# Editing a nanobody against tubulin-specific chaperone A

Target, tubulin-specific chaperone A from Spirurina (possibly a single domain): MADAALLKEVNIKTGIVKRLVKELACYKKEAEKEESKLKSMKADPKADEYLVKKQAEVLQDTRQMIPNCTQRVVKALEDLKKVSFLELPS

Starting binder, a 120-residue nanobody: QVQLQESGGGLVQAGGSLRLSCAASGSNLRINLMGWYRQAPGKQRELVAAISKFGIPNYANSVKGRFTISRDNAANTVYLQMNSLKPEDTAVYYCNVEVILGGGGLEDYWGQGTQVTVSS

Modelled complex:
């Protein structure tokens, strides 16, 4: 009973950590792509000013997701450690 | 403000299949995570599956191999394909979305829930 319940919790929390780590890497890559797109739009004299402003806002929001994802990775790792018997002593 | 429209629940025989869907709507909507939770009577609400905006999923072990989560980012819609259903899958299924705020924070929105009943 305890081994099966512990394994279930460990598996769920490990899956969350793995997803969040991949998500963080993807946000970093997305920010790079969005920055390149914004630079291209600013260099185009026919670019729509509204769309340039919207793209800049998207980039800013994506960059701000990186520290938020980092914090969520740390939290997920802490939650995983709490269910592991290796982290029972404080 | 975000509105969620869930559909696809119902009564099905064991071994059968159902497909849940949840469409999110709102102005300037950006969604990070979409997913499904379930709650059976007398039990705590539990994660079933979630999928990031990048298509990266995670599943509860009890549904791996039987359920598939997917999303259509252009339609802000998440789907849960549920195959090989068991009576133990009987629960109210709730859609959950994480909306990205202008400052990079996240806000959770929940659907009203849809009943899935699996008869033996």
């Amino acid at each position: 009973m305890a081994d099966a319940a512990l394994l279930k919790e460990v598996n769920i929390k490990t899956g969350i950590v793995k997803r969040l780590v991949k998500e963080l890497a993807c946000y970093k890559k997305e920010a790079e792509k969005e920055e390149s797109k914004l630079k291209s739009m600013k260099a185009d004299p026919k670019a729509d000013e509204y769309l340039v402003k919207k793209q800049a806002e998207v980039l800013q929001d994506t960059r701000q997701m990186i520290p938020n994802c980092t914090q969520r990775v740390v939290k997920a790792l802490e939650d995983l450690k709490k269910v592991s018997f290796l982290e029972l002593p404080s | 403000q975000v509105q969620l429209q869930e559909s696809g629940g119902g009564l099905v025989q064991a071994g059968g299949s159902l497909r849940l869907s949840c469409a999110a709507s709102g102005s300037n909507l950006r969604i990070n995570l979409m997913g499904w939770y379930r709650q059976a009577p007398g039990k705590q609400r539990e994660l079933v599956a979630a999928i990031s905006k990048f298509g990266i999923p995670n599943y509860a072990n009890s549904v791996k191999g039987r359920f598939t989560i997917s999303r259509d980012n252009a339609a802000n819609t998440v789907y849960l394909q549920m195959n090989s259903l068991k009576p133990e899958d009987t629960a109210v299924y709730y859609c959950n979305v994480e909306v990205i705020l202008g400052g990079g924070g996240l806000e959770d929105y929940w659907g009203q829930g849809t009943q899935v009943t699996v008869s033996s």

The site lay on the target's helices. The binder's CDR1 and CDR2 loops met a stretch from target Arg19 to Glu30, with CDR1 also reaching Asp61, while CDR3 lay against target Met65, Asn68 and Arg72. Numbering is sequential along each chain rather than by an antibody scheme. All structures and outcomes here are model predictions, untested by experiment.

## Design 1

With binder Leu101 to Tyr, binding was expected to stay about level with the starting design. Neither side chain at this CDR3 position touched the target steadily, and binder Leu106 lost its contact with target Met65. The start remained the working design.

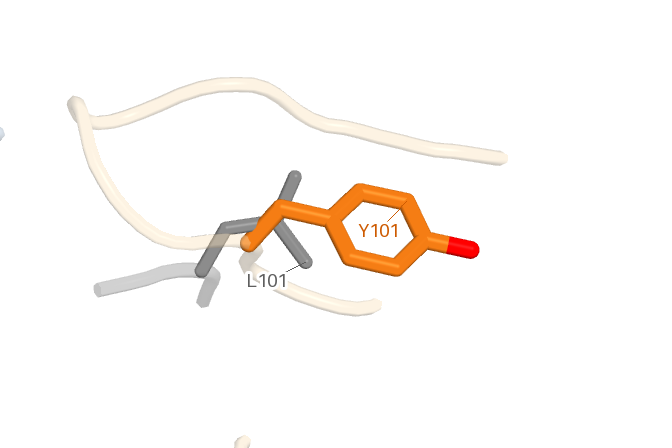
Leu101 to Tyr, with the old side chain gray and the new one orange; target residues, blue in these close-ups, are too distant to appear. In every panel, a dashed line is a polar contact in that particular model; the text follows the consensus of the predictions, so the two can differ.

## Design 2

The predicted verdict on Asn58 to Gly plus Gly103 to Leu was reduced binding. In CDR2, Asn58 had hydrogen-bonded to target Arg19, while CDR3's Gly103 had grazed target Asp61 and Gln64. The variant found no reliable placement, so neither edit could be singled out, and both were dropped.

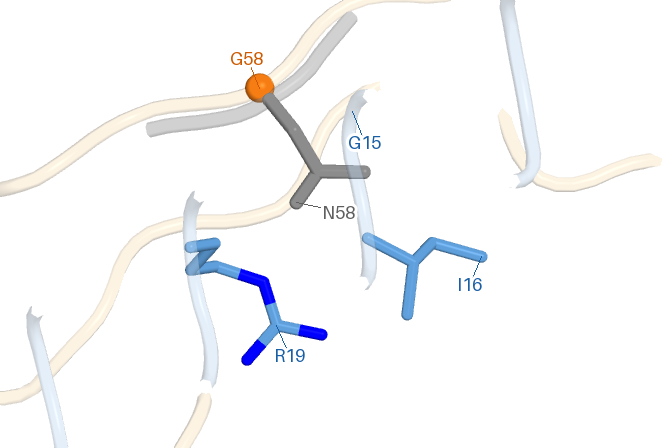
Asn58 to Gly, overlaid on the earlier pose, near target Gly15, Ile16 and Arg19.

## Design 3

Asn28 to Gly plus Gly105 to Tyr, against the working design: the predicted advantage went to the variant. Binder position 28, in CDR1, made no lasting contact either way, and Tyr105 only brushed target Asn68, as glycine had. Binder Leu106 lost target Met65. The contacts did not explain the gain, but both edits were carried forward.

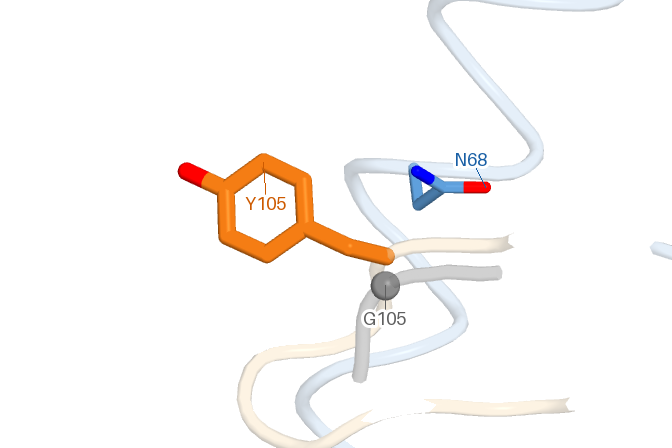
Gly105 to Tyr beside target Asn68.

## Design 4

What Asn58 to Leu did, basically, was boost predicted binding. Asparagine had rested against target Gly15 and Arg19, hydrogen-bonding to the latter. Leucine gave up Arg19 and settled against Gly15 and Ile16. A glycine leaves an exposed patch on a helix, and covering it and the neighboring isoleucine with a nonpolar side chain probably outweighed the lost bond. This became the working design.

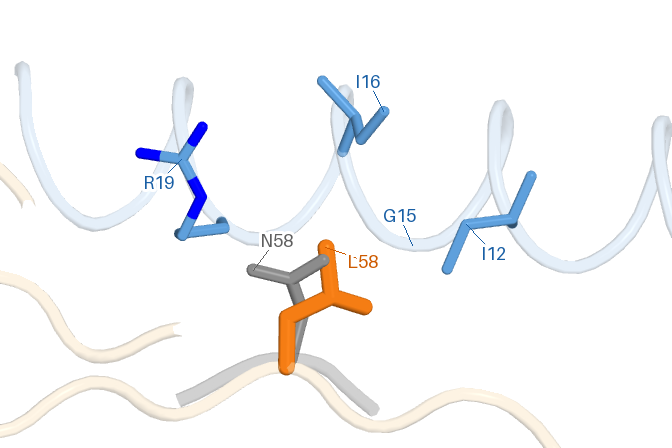
Asn58 to Leu with target Ile12, Gly15, Ile16 and Arg19.

## Design 5

Ile56 to Tyr plus Leu106 to Tyr amounted to a large predicted setback. CDR2's Ile56 had nestled against target Arg19, Lys22 and Glu23, and CDR3's Leu106 against target Arg72. Such long polar side chains offer greasy stems for packing. The rings may have fitted them poorly, but no dependable pose emerged to show it. Neither edit was kept.

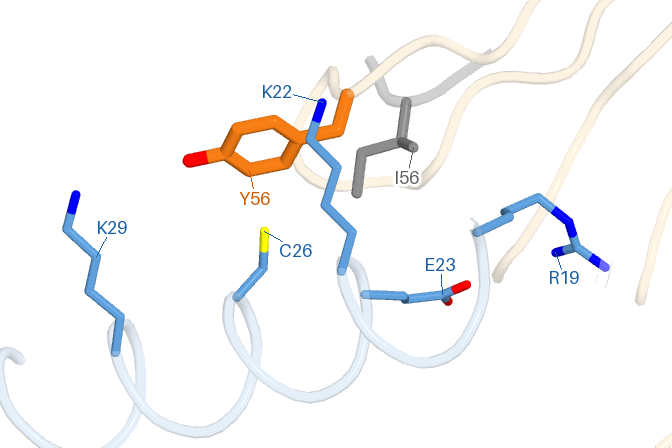
Ile56 to Tyr near target Arg19, Lys22, Glu23, Cys26 and Lys29.

## Design 6

For Arg30 to Thr plus Ser52 to Glu, the computed consequence was a heavy loss of binding. Binder Arg30 had formed a salt bridge with target Asp61, and binder Ser52 had sat just within reach of target Glu23. The variant could not be placed with confidence. Losing the bridge or putting two acids together might have been responsible, and the pair was discarded.

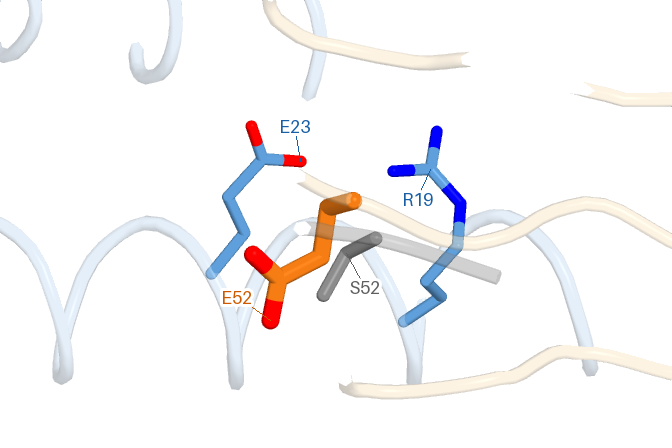
Ser52 to Glu near target Arg19 and Glu23.

## Design 7

Once Lys53 to Arg was made, binding was expected to remain about the same. Lysine at this CDR2 position had leaned on target Tyr27. Arginine kept that contact and added a salt bridge to target Glu30, but binder Arg30 lost its bridge to target Asp61. The two changes may have canceled, and the working design stood.

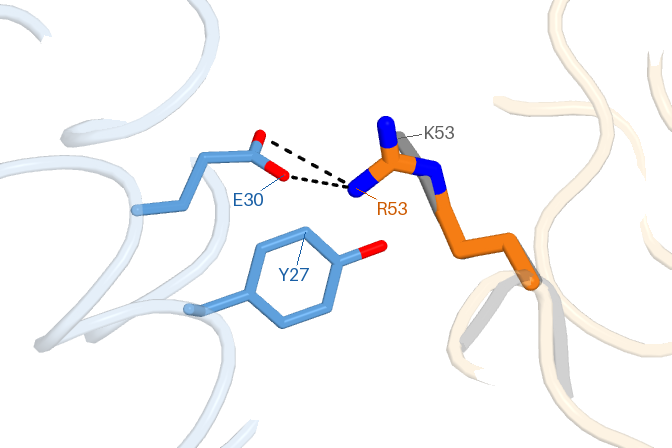
Lys53 to Arg with target Tyr27 and Glu30.

## Design 8

The modelled verdict on Arg30 to Glu plus Leu58 to Lys was sharply reduced binding. The first edit turned target Asp61's salt-bridge partner into a like charge. The second put a charge where leucine had covered target Gly15 and Ile16. Either could plausibly have hurt, and the binding pose was left uncertain. Both were rejected.

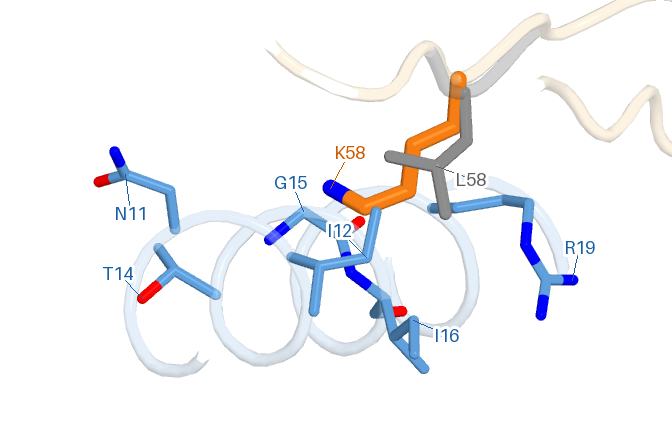
Leu58 to Lys, overlaid on the earlier pose, near target Asn11, Ile12, Thr14, Gly15, Ile16 and Arg19.

## Design 9

Lys53 to Arg plus Pro57 to Ile, compared with the working design, gave the variant the predicted advantage. Arg53 again held target Tyr27 and bridged to Glu30, while binder Arg30 again lost target Asp61. Neither residue at binder position 57 made steady contact. Since Arg53 alone had tied, the gain pointed to Ile57 or the combination, perhaps because removing proline let CDR2 settle differently. Both edits joined the working design.

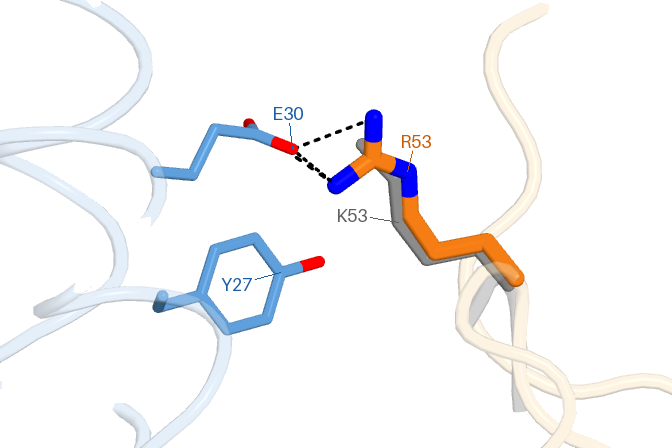
Lys53 to Arg beside target Tyr27 and Glu30.

## Design 10

Leu106 to Tyr, alone this time, reduced predicted binding. Leucine had touched only target Arg72, whereas tyrosine reached Met65 and Asn68 as well, and binder Glu98 gained a salt bridge to Arg72. The wider contact did not account for the decline, though the ring may have been awkward to accommodate. Leu106 stayed.

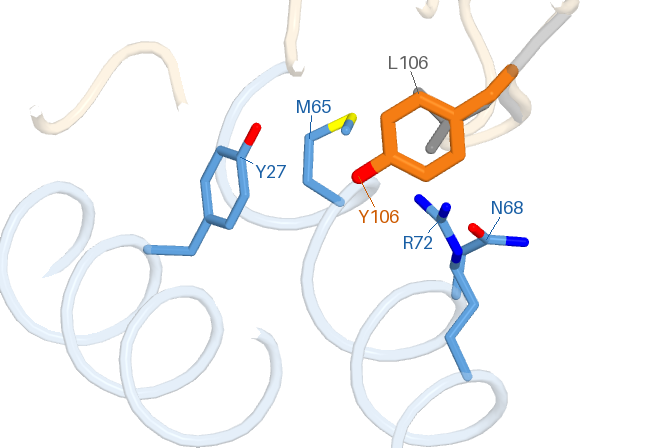
Leu106 to Tyr among target Tyr27, Met65, Asn68 and Arg72.

## Design 11

In short, Arg53 to Lys plus Ile100 to Pro was a major predicted setback. Lys53 kept the bridge to target Glu30 but left Tyr27. In CDR3, Pro100 scarcely reached target Met65, which isoleucine had packed against, and binder Gly103 lost its backbone bond to target Asn68. Proline may have distorted the loop. Binder Arg30 and Leu106 regained target Asp61 and Met65, respectively, but the pair was dropped.

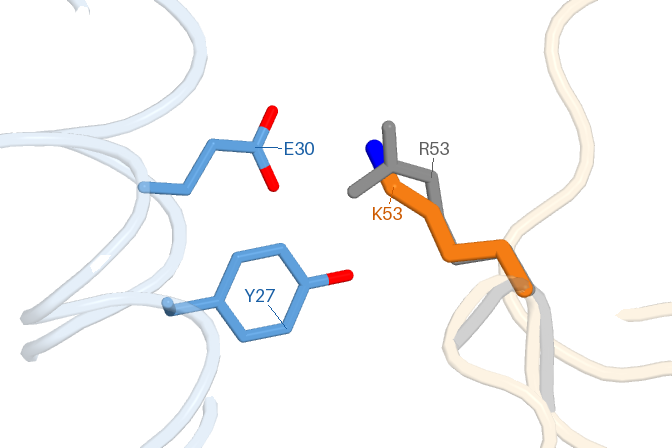
Arg53 to Lys with target Tyr27 and Glu30.

## Design 12

The predicted consequence of Leu58 to Asp plus Tyr105 to Leu was a large loss. Leu58 had by now covered target Ile12, Gly15 and Ile16, whereas aspartate only skimmed Gly15, Ile16 and Arg19. Position 105 stayed peripheral. Binder Leu47 lost target Ile12 and binder Gly103 its bond to target Asn68, losses apparently not offset by new contacts from binder Glu98 and Leu106. Neither edit was kept.

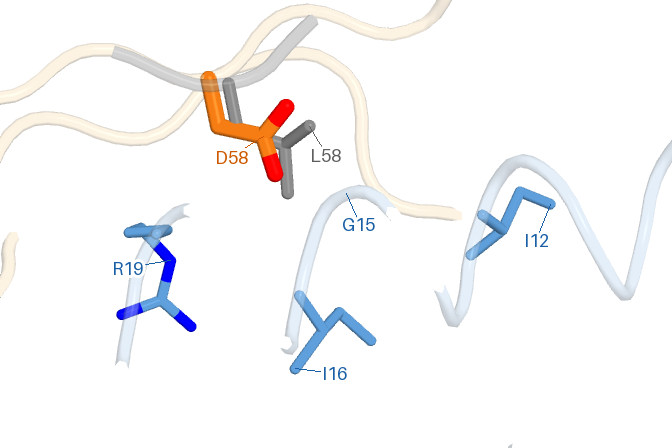
Leu58 to Asp near target Ile12, Gly15, Ile16 and Arg19.

## Design 13

With Ile100 to Leu plus Gly104 to Ser, binding was expected to fall steeply. Leu100 largely slipped off target Met65. Ser104 pressed against target Gln64, Met65 and Asn68, keeping glycine's backbone bond to Asn68 but not the one to Arg72. Binder Gly103 lost its bonds to target Gln64 and Asn68, and binder Arg53 left target Tyr27. Despite added salt bridges elsewhere, CDR3 seemed to sit less well, and both edits were discarded.

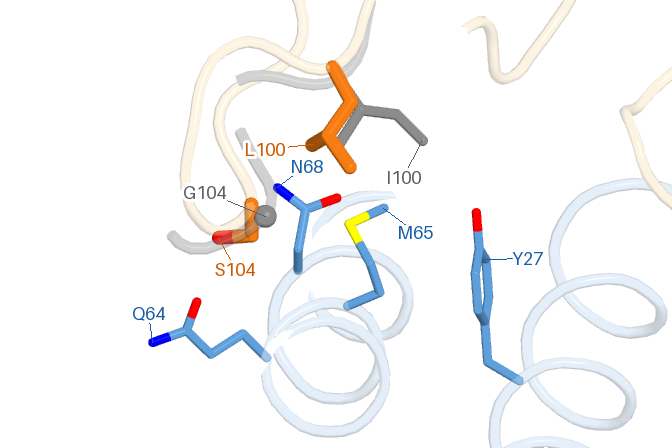
Gly104 to Ser and Ile100 to Leu with target Tyr27, Gln64, Met65 and Asn68.

## Design 14

The computed verdict on Ser52 to Ala plus Leu58 to Ile was much weaker binding. Serine had only brushed target Glu23, while leucine had covered target Ile12, Gly15 and Ile16. No credible pose remained. Isoleucine's earlier branching might have fitted badly, or the serine hydroxyl might have supported CDR2. The working design was retained.

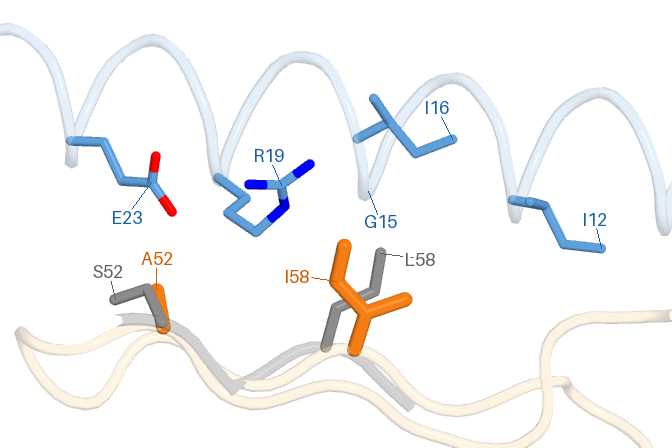
Leu58 to Ile and Ser52 to Ala near target Ile12, Gly15, Ile16, Arg19 and Glu23.

## Design 15

Leu58 to Asp alone, against the working design, left the working design far ahead in predicted binding. Aspartate formed a salt bridge with target Arg19 but abandoned Ile12, Gly15 and Ile16, and binder Leu47 also lost target Ile12. An exposed charge pair was apparently a poor trade for covering that nonpolar patch.

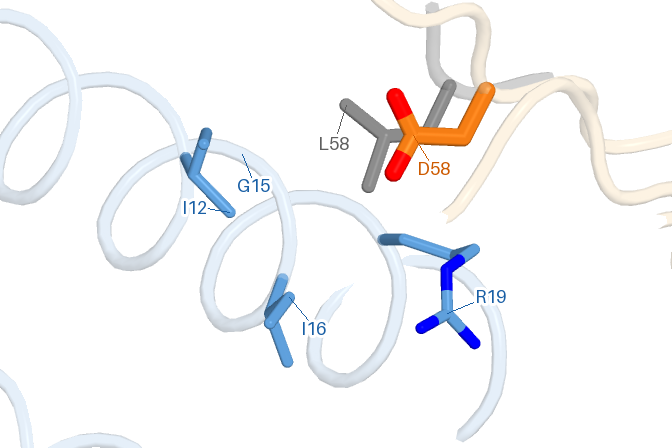
Leu58 to Asp with target Ile12, Gly15, Ile16 and Arg19.

## Design 16

What Leu58 to Trp plus Ile100 to Val did was cut predicted binding sharply. Tryptophan kept target Ile12 and Gly15 but missed Ile16, and binder Leu47 came off target Ile12. Val100 still packed against target Met65, as isoleucine had. The lost contacts suggested an oversized ring, although valine's share was unknown. Both edits were dropped.

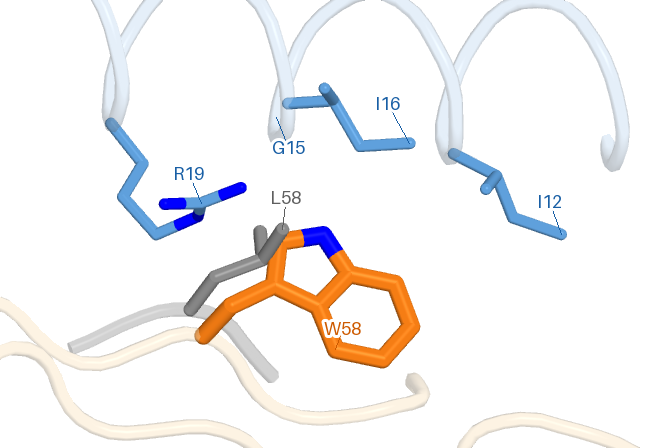
Leu58 to Trp beside target Ile12, Gly15, Ile16 and Arg19.

## Design 17

Leu33 to Phe plus Leu106 to Phe came out as a large predicted setback. CDR1's Leu33 had lain along target Arg19, and Leu106 along target Arg72. With both enlarged, the binder had no trustworthy pose. Crowding was a possible cause, and both leucines stayed.

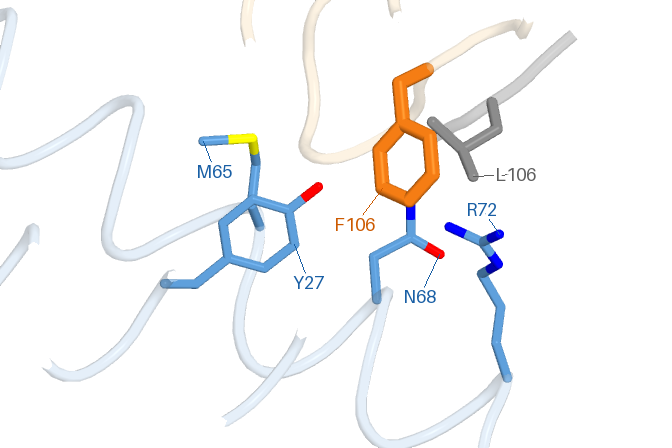
Leu106 to Phe near target Tyr27, Met65, Asn68 and Arg72.

## Design 18

For Tyr105 to Arg, the predicted effect on binding was close to nil. Tyrosine had grazed target Asn68 and Arg72, and arginine grazed only Asn68. Such a marginal position seemingly had room for quite different chemistry. The working design kept Tyr105.

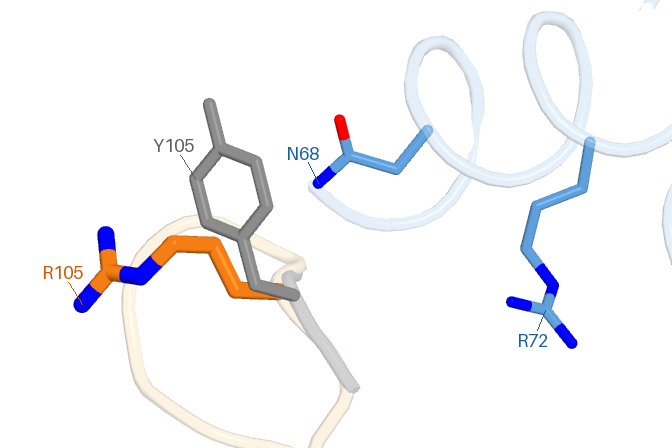
Tyr105 to Arg near target Asn68 and Arg72.

## Design 19

Once Phe54 to His and Gly103 to Thr were made, binding was expected to drop greatly. In CDR2, histidine kept phenylalanine's packing against target Cys26 and Tyr27 and added a hydrogen bond to Glu30. Thr103 merely brushed target Gln64, losing glycine's backbone bonds to Gln64 and Asn68, while binder Glu98 gained a bridge to target Arg72. The lost bonds were a plausible cause, as was the more polar ring. Neither edit was kept.

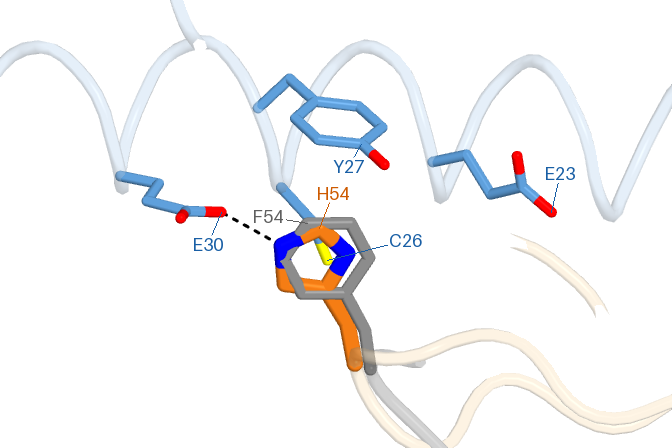
Phe54 to His with target Glu23, Cys26, Tyr27 and Glu30.

## The final design and what the target favors

Design 9 was the best overall, with a confidently modelled interface and far better predicted binding than the start. It carried Asn28 to Gly, Lys53 to Arg, Pro57 to Ile, Asn58 to Leu and Gly105 to Tyr.

Final sequence: QVQLQESGGGLVQAGGSLRLSCAASGSGLRINLMGWYRQAPGKQRELVAAISRFGIILYANSVKGRFTISRDNAANTVYLQMNSLKPEDTAVYYCNVEVILGGGYLEDYWGQGTQVTVSS

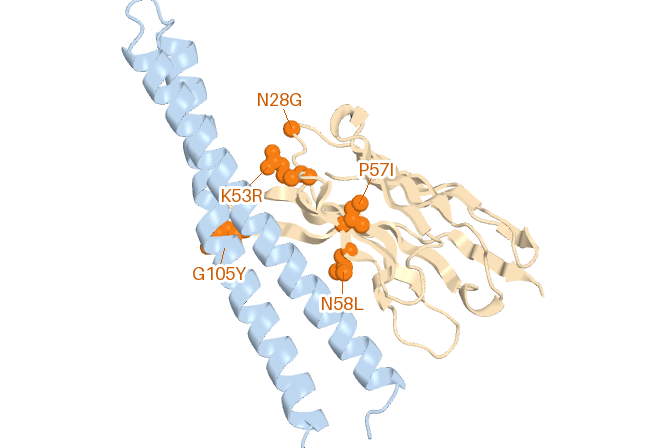
The final complex, with the target pale blue, the binder pale orange and the changed side chains as orange spheres.

Most clearly, the predictions favored leucine at binder position 58, covering target Ile12, Gly15 and Ile16. Beside it, framework Leu47 shared target Ile12 and framework Glu46 paired with target Lys8. Further along, they favored aliphatic Leu33 and Ile56 against target Arg19, with Ile56 also covering Lys22 and Glu23. Binder Phe54 lay on target Cys26 and Tyr27, Asn32 hydrogen-bonded to Tyr27, and Arg53 spanned Tyr27 and Glu30.

In CDR3, the favored arrangement put Ile100 on target Met65, Leu106 on target Arg72, and glycines at 103 and 104, whose backbones bonded to target Gln64, Asn68 and Arg72. Positions 101 and 105 looked more tolerant.

The predictions argued against aspartate at binder position 58 and tyrosine at 106. Less certainly, because the edits came in pairs, they disfavored other replacements for Leu58, rings at 33 and 56, and changes to Ser52, Ile100 or the two glycines. Extra salt bridges did not reliably help, and the model generally preferred keeping the nonpolar packing and backbone hydrogen bonds intact.